Substitutions in a minibinder against a Corynebacterium M23 peptidase domain protein

The target is a peptidase M23 domain-containing protein from Corynebacterium.

Target sequence: MRKIWLLFIPFLLAWVDPTTGASYATSVLRPYDPPEHNWLPGHRGVDLRLSVGDEVLAAGDGTVAFAGVVAGTPTVSIQHGGIRTTYQPVHAWVKQGDQVGEGEVIGKLGHSFDGYPGLHWGARTGEDNYINPLSLLAPTIRLKPVDVPG

Starting binder sequence: NNNSEEEEEENKILTKEFRYQIDVEPAKKLLRKHGIKARIRRDGKDRILIVKASKRQLKKFLDEIQDYELDNENASILADVLDAYGVPYEVEV

Predicted complex (target, then binder):
Amino acid sequence: MRKIWLLFIPFLLAWVDPTTGASYATSVLRPYDPPEHNWLPGHRGVDLRLSVGDEVLAAGDGTVAFAGVVAGTPTVSIQHGGIRTTYQPVHAWVKQGDQVGEGEVIGKLGHSFDGYPGLHWGARTGEDNYINPLSLLAPTIRLKPVDVPG
Amino acid sequence: NNNSEEEEEENKILTKEFRYQIDVEPAKKLLRKHGIKARIRRDGKDRILIVKASKRQLKKFLDEIQDYELDNENASILADVLDAYGVPYEVEV
């Protein structure tokens, strides 16, 4: 009797687009384009379309690691086990140490000072290991027609 | 005659532009493969996808691609196009 496969696969950490709460990205404006070395220019996250003053959501369950201003930019960071996410520019409604749930409002989008519109969303798995935050979302999607009555 | 007005609206050819810094070439190729006129114009780091179509043409396009597996960036561009033309869609993950 080799096995009973009992179970239920444990619920994995769920991730959402921080602008919509969907499990897929909805409007990607600027791509993940990491620098070869940490001191070089690059794009360590993605930019998602969102209007100034719109609500920003936690991309997953976690603990607020930072909420404040970094180099003039309002910033929230959330620790999700081994992954930390960063949200800029965000005027925080949360404080360091707060527990947040996936899809919970963490603040509002602030004004861009660098000319790039939308929400900058970053992800990393340690001090220097950035990842493409889209890799947290569903890897592939299909666009389906909707049955419209009438 | 409300049905005639809806048919006229759905057949109206419109030109719409979509500005990104992500790669728009895969979306353009898929649109063109399925009979939708699409071009790319560069403006510095920006890529402007220019689509010329009717709502009816994009409804047919959606029917033809509904089983394609798309990555997030390509899907987000195509969803923006569908939204701009008022074509309803659902997302399957």

All structures and binding effects here are predicted from modelled interfaces, not measured.

We begin with Ala79Ile and Val91Leu, taking the starting binder as the parent. Ala79, in helix 4, grazes the target's Leu143, and Val91, in strand 4, rests on its Tyr24 and Ile141. The variant's predicted affinity is lower than the parent's. Ile79 reaches the target's Thr26 and Leu143, while Leu91 trades Ile141 for Leu143. Binder Asp67 and Asp80 each lose a hydrogen bond, though Ser76 gains some, so the added bulk may disturb the fit.

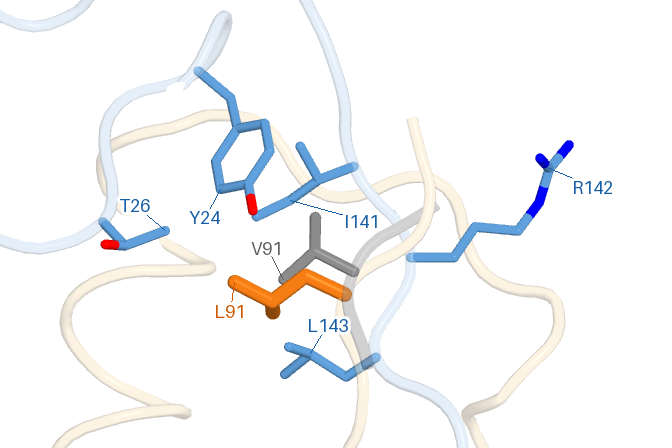
Val91Leu near target Tyr24, Ile141 and Leu143, with the old side chain gray, the new one orange and target residues blue. These views use one predicted model apiece and draw its polar contacts as dashes; the text goes by what most predictions agree on, which may be fewer bonds.

Next comes Asn72Leu. Asn72, in helix 4, hydrogen-bonds to the target backbone at Ala25 and Ala138 and packs against Ala25. This variant is dropped, as it is predicted to bind far worse. Leu72 ends up against the target's Trp5, Leu6, Ile9 and Ile141 in a different pose. The amide probably anchors the helix by bridging two distant stretches of target chain, which a hydrocarbon cannot do.

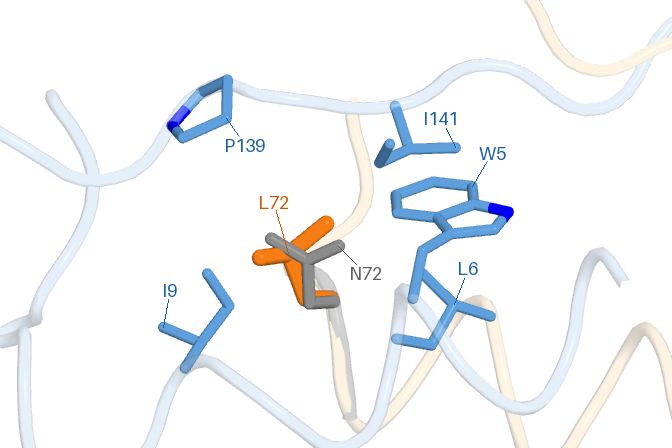
Asn72Leu with target Trp5, Leu6, Ile9 and Ile141, the old binder laid onto the new pose.

Asn72Glu puts a longer, charged side chain in place of that bridging amide. The complex is expected to form much less readily. The pose shifts, Glu72 meets the target's Leu7 and Ile141, and binder Gln21 loses its backbone bond to target Leu29. Polarity alone seems insufficient, perhaps because a carboxylate cannot donate hydrogen bonds as an amide does.

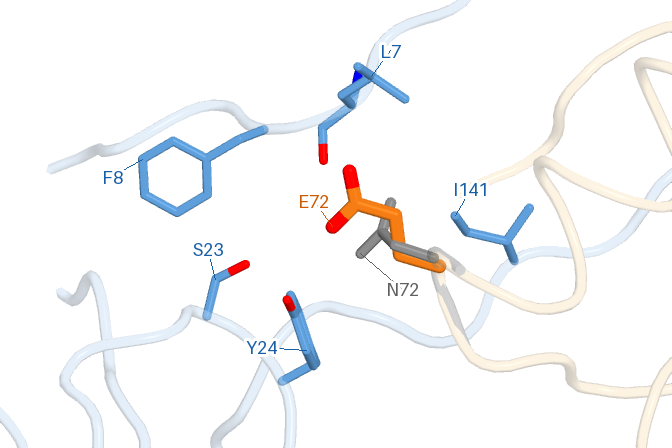
Asn72Glu with target Leu7, Tyr24 and Ile141, the old binder laid onto the new pose.

Gln66Leu alters a loop residue that packs against the target's Lys144 and Pro145, with a backbone hydrogen bond to the lysine. It appears to have no real effect on predicted binding, so the parent stays. Leu66 keeps the packing, but that bond goes, as does the salt bridge from binder Asp67 to the same lysine. Neither seems essential.

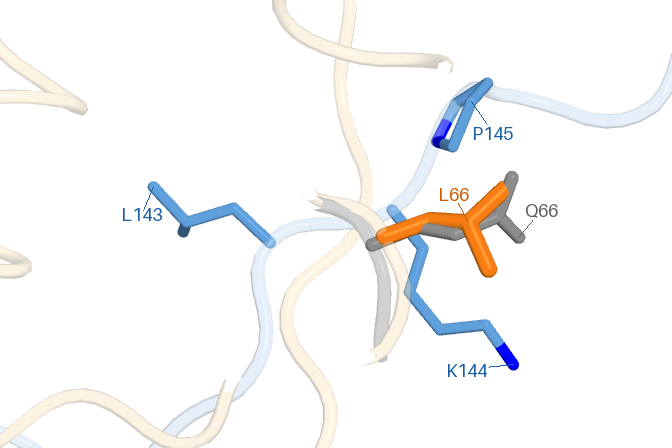
Gln66Leu with target Leu143, Lys144 and Pro145.

The following step pairs Tyr89Leu with Glu92Ala. Loop residue Tyr89 lies on the target's Leu143. Glu92, in strand 4, pairs its backbone with the target's Arg142 and forms salt bridges to Arg142 and Lys144. Against the target, the computed result is a loss in affinity. Ala92 keeps the backbone pairing but has no charge to offer, and Leu89 only brushes the surface. Either loss could be responsible.

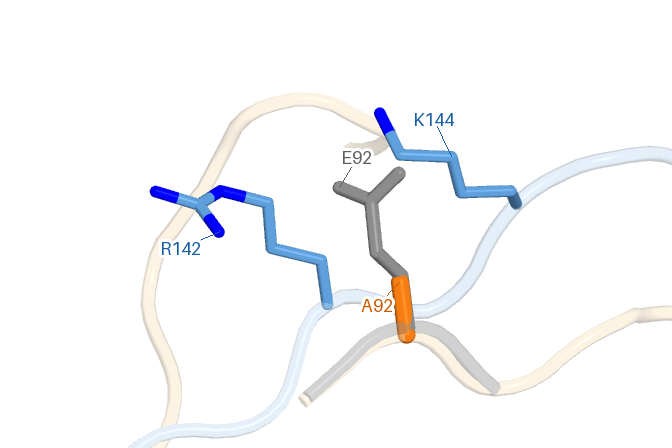
Glu92Ala with target Arg142 and Lys144.

Asn72Phe tries an aromatic ring where the parent's amide ties together the target's Ala25 and Ala138. With it, predicted binding weakens sharply. Phe72 packs against the target's Leu134 and Pro139, and binder Gln21 and Ser76 gain hydrogen bonds, but these apparently cannot make up for the missing bridge.

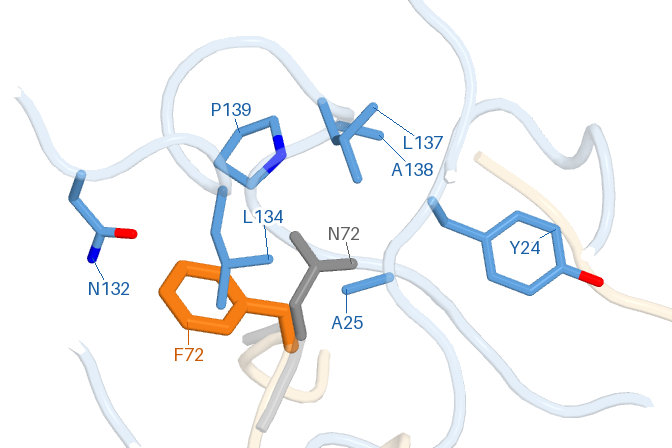
Asn72Phe with target Ala25, Leu134, Ala138 and Pro139.

Leu62Trp and Leu70Trp enlarge two leucines. Leu62, in helix 3, covers the target's Leu143, Lys144 and Pro145, while loop residue Leu70 touches its Leu143 and pairs backbones with its Ile141. Predicted affinity is far lower than the parent's. Both tryptophans keep those contacts, but binder Gln66 lets go of target Lys144, and binder Glu69 loses its salt bridge to target Arg142. Two indoles may crowd the loop between them, though neither can be singled out.

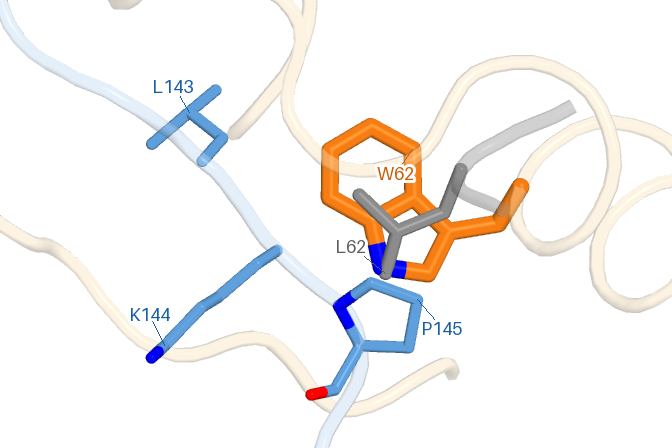
Leu62Trp with target Leu143, Lys144 and Pro145.

Gln66Asp brings an acid to the loop position lying against the target's Lys144 and Pro145. The prediction is no gain and no loss. Asp66 retains the packing and the backbone hydrogen bond, but forms no salt bridge with the lysine, and binder Asp67 loses its own. With leucine and aspartate both tolerated, side-chain chemistry seems to matter little here.

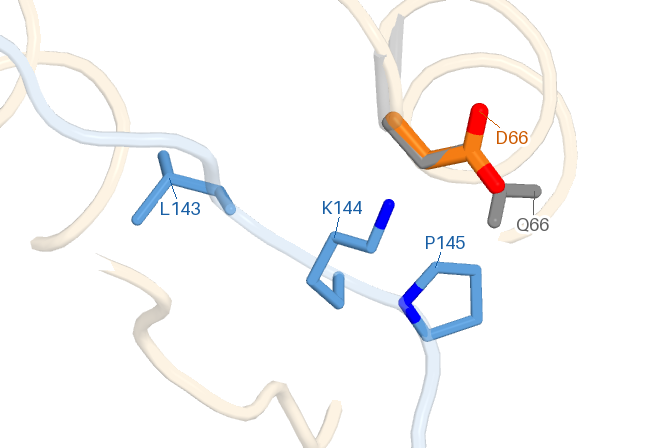
Gln66Asp with target Leu143, Lys144 and Pro145.

Glu69Asp shortens a loop residue that touches the target's Thr140 and forms a salt bridge with its Arg142. The modelled complex forms about as readily, and the parent is retained. Asp69 preserves both contacts, although binder Asp67 and Glu92 lose polar links to that arginine. The shorter acid evidently still reaches its partner.

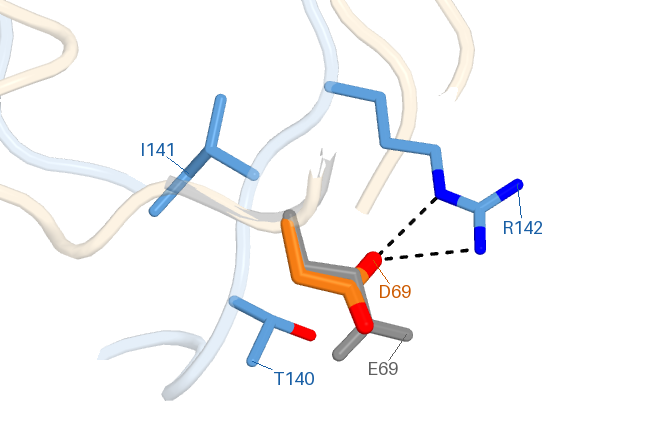
Glu69Asp with target Thr140, Ile141 and Arg142.

Now Tyr20Trp is combined with Asn72Phe. Tyr20, in strand 1, only skims the target's Val28, Leu29 and Arg49, whereas Asn72 bonds to its backbone. The pair appears to impair predicted binding severely. Trp20 just grazes Val28, and Phe72 packs against the target's Ala25 and Leu134 without hydrogen bonding. Asn72Phe alone was already very costly, so this says little about the tryptophan.

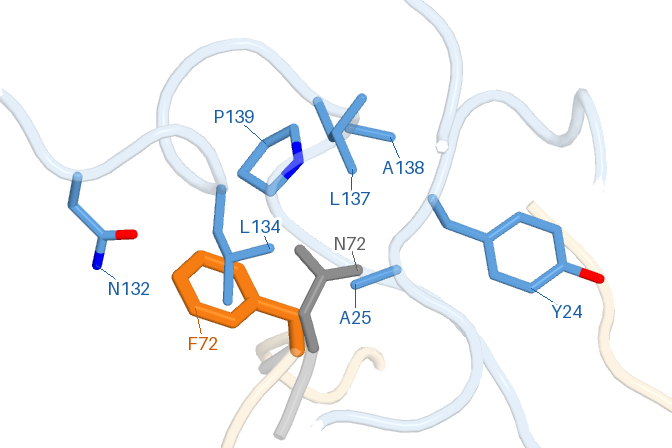
Asn72Phe with target Ala25, Leu134 and Ala138.

Gln21Asn trims a loop residue that pairs backbones with the target's Leu29 and packs against its Arg30 and Tyr116. The variant shows a computed loss in affinity. Asn21 keeps the pairing and the Arg30 contact but falls short of Tyr116, suggesting that glutamine's extra methylene supplies useful reach.

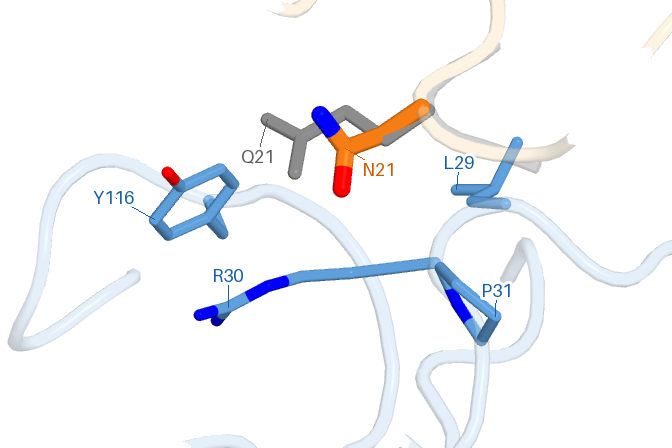
Gln21Asn with target Leu29, Arg30 and Tyr116.

Leu70Phe changes the loop leucine that touches the target's Leu143 and shares a backbone bond with its Ile141. With this substitution, predicted binding improves, and the variant becomes the parent. Phe70 keeps the backbone bond but no longer packs against Leu143, and several contacts elsewhere disappear. The contacts do not explain the gain. The ring might steady the binder's own loop, but that is conjecture.

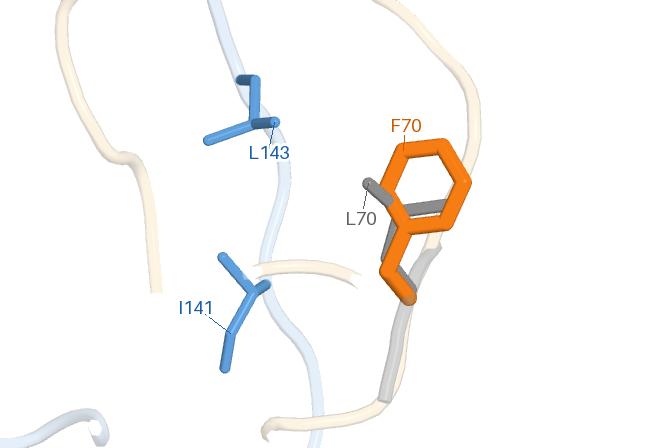
Leu70Phe with target Ile141 and Leu143.

On this Phe70 parent come Tyr20Trp and Glu90Phe. Tyr20 sits lightly against the target, while Glu90, in strand 4, pairs backbones with the target's Lys144 and touches its Val146. Predicted affinity is lower. Trp20 settles onto the target's Val28 and Leu29, and Phe90 spreads across Lys144, Pro145 and Val146. However, binder Ile22, Glu73 and Asp80 each lose a contact, so the rings may gain surface at the expense of the surrounding fit.

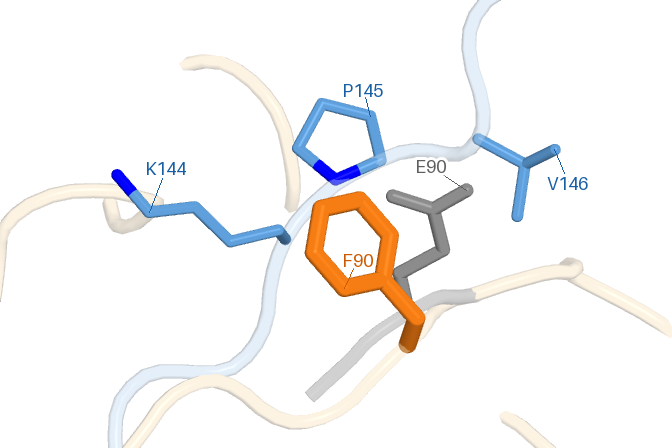
Glu90Phe with target Lys144, Pro145 and Val146.

Tyr20Leu and Glu69Gln replace the lightly touching tyrosine and the acid paired with the target's Arg142. This variant is discarded, being predicted to bind far worse. Leu20 makes no lasting target contact, and Gln69 keeps only the target's Thr140. Since aspartate was tolerated at 69, losing the charge is a plausible cause, but the tyrosine may matter too.

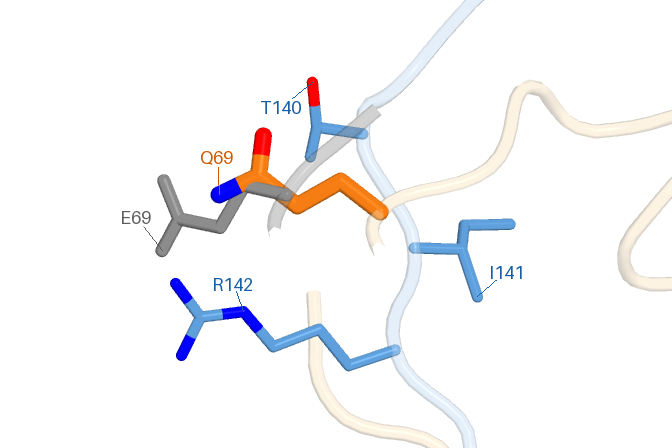
Glu69Gln with target Thr140, Ile141 and Arg142.

Ile22Met and Glu73Tyr act on a shared patch. Loop residue Ile22 contacts the target's Val28, Arg30 and Pro31, and Glu73, in helix 4, lies against its Val28 and Leu134. The complex is expected to form more readily, and both substitutions join Phe70 in the parent. Met22 keeps Val28 and Pro31. Tyr73 packs against Val28, Pro31 and Leu134 and hydrogen-bonds to the target's Asn132 and Tyr32 backbone. A ring with a polar tip seems better suited than an acid to this largely nonpolar patch, though the two substitutions were not tested separately.

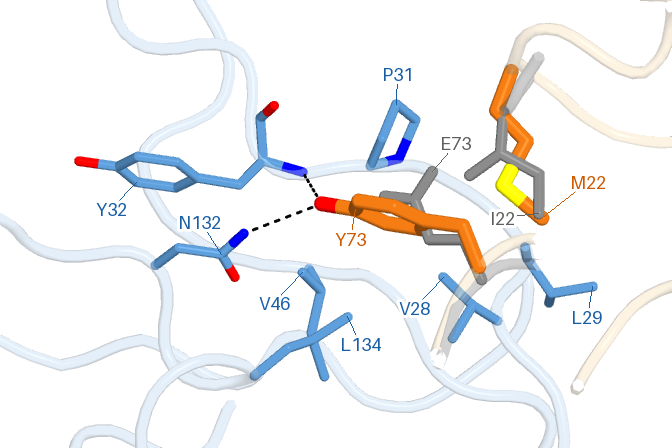
Glu73Tyr and Ile22Met with target Val28, Pro31, Tyr32, Asn132 and Leu134.

Tyr20His and Asp63Lys alter two peripheral residues. Tyr20 skims the target around Val28, and Asp63, in helix 3, grazes its Pro145. Together they appear to impair predicted binding. His20 gains a hydrogen bond to the Val28 backbone and Lys63 packs against Pro145, so the contacts offer no explanation. A positive charge near the target's Lys144 could be unfavorable, as could losing the tyrosine.

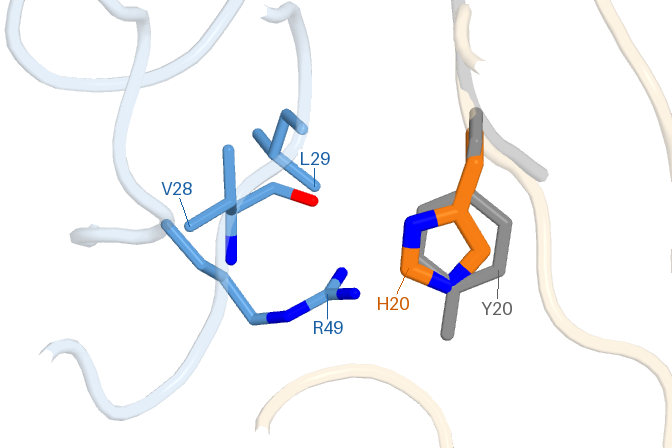
Tyr20His with target Val28, Leu29 and Arg49.

Leu62Ile moves the branch point of the helix 3 side chain covering the target's Leu143, Lys144 and Pro145. The modelled affinity is essentially unchanged, and leucine stays. Ile62 touches the same residues, suggesting that either aliphatic shape fits.

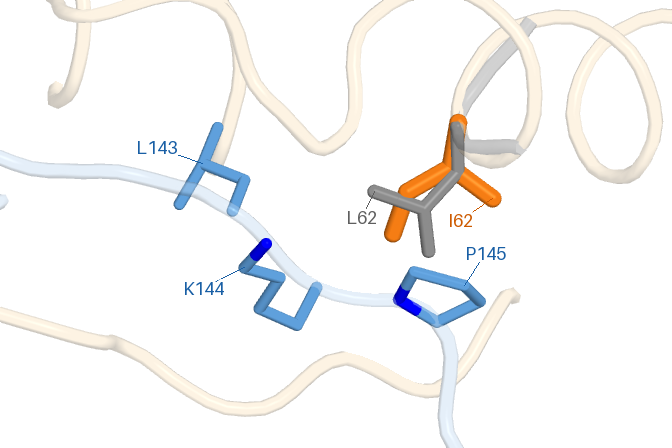
Leu62Ile with target Leu143, Lys144 and Pro145.

The best design carries Ile22Met, Leu70Phe and Glu73Tyr. It is predicted to bind far better than the starting binder, with a confidently modelled interface.

Final binder sequence: NNNSEEEEEENKILTKEFRYQMDVEPAKKLLRKHGIKARIRRDGKDRILIVKASKRQLKKFLDEIQDYEFDNYNASILADVLDAYGVPYEVEV

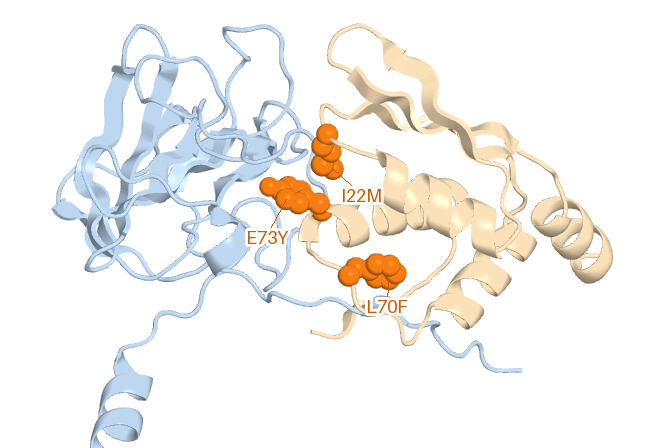
The whole final complex, with the target pale blue, the binder pale orange and side chains that differ from the start as orange spheres.

The predictions favor a binder that grips two stretches of this target, Tyr24 to Tyr32 and Ala138 to Val146, with backbone pairing from binder positions 21, 70, 90 and 92. The clearest side-chain requirement is binder Asn72, whose amide links the two stretches. Leucine, glutamate and phenylalanine there are all very costly.

Around the target's Val28 and Pro31, the models favor binder Tyr73 together with Met22, and a glutamine at 21 long enough to reach target Tyr116. Along the other stretch, they favor phenylalanine at binder position 70, leucine or isoleucine at 62, and probably acids at 69 and 92 facing target Arg142. Position 66 is permissive.

Avoid adding bulk merely to gain contacts: paired tryptophans at 62 and 70, larger aliphatics at 79 and 91, and larger rings at 20 and 90 all lower predicted affinity. Binder Tyr20 and Tyr89 are best kept, with the caution that they were only ever replaced alongside another substitution.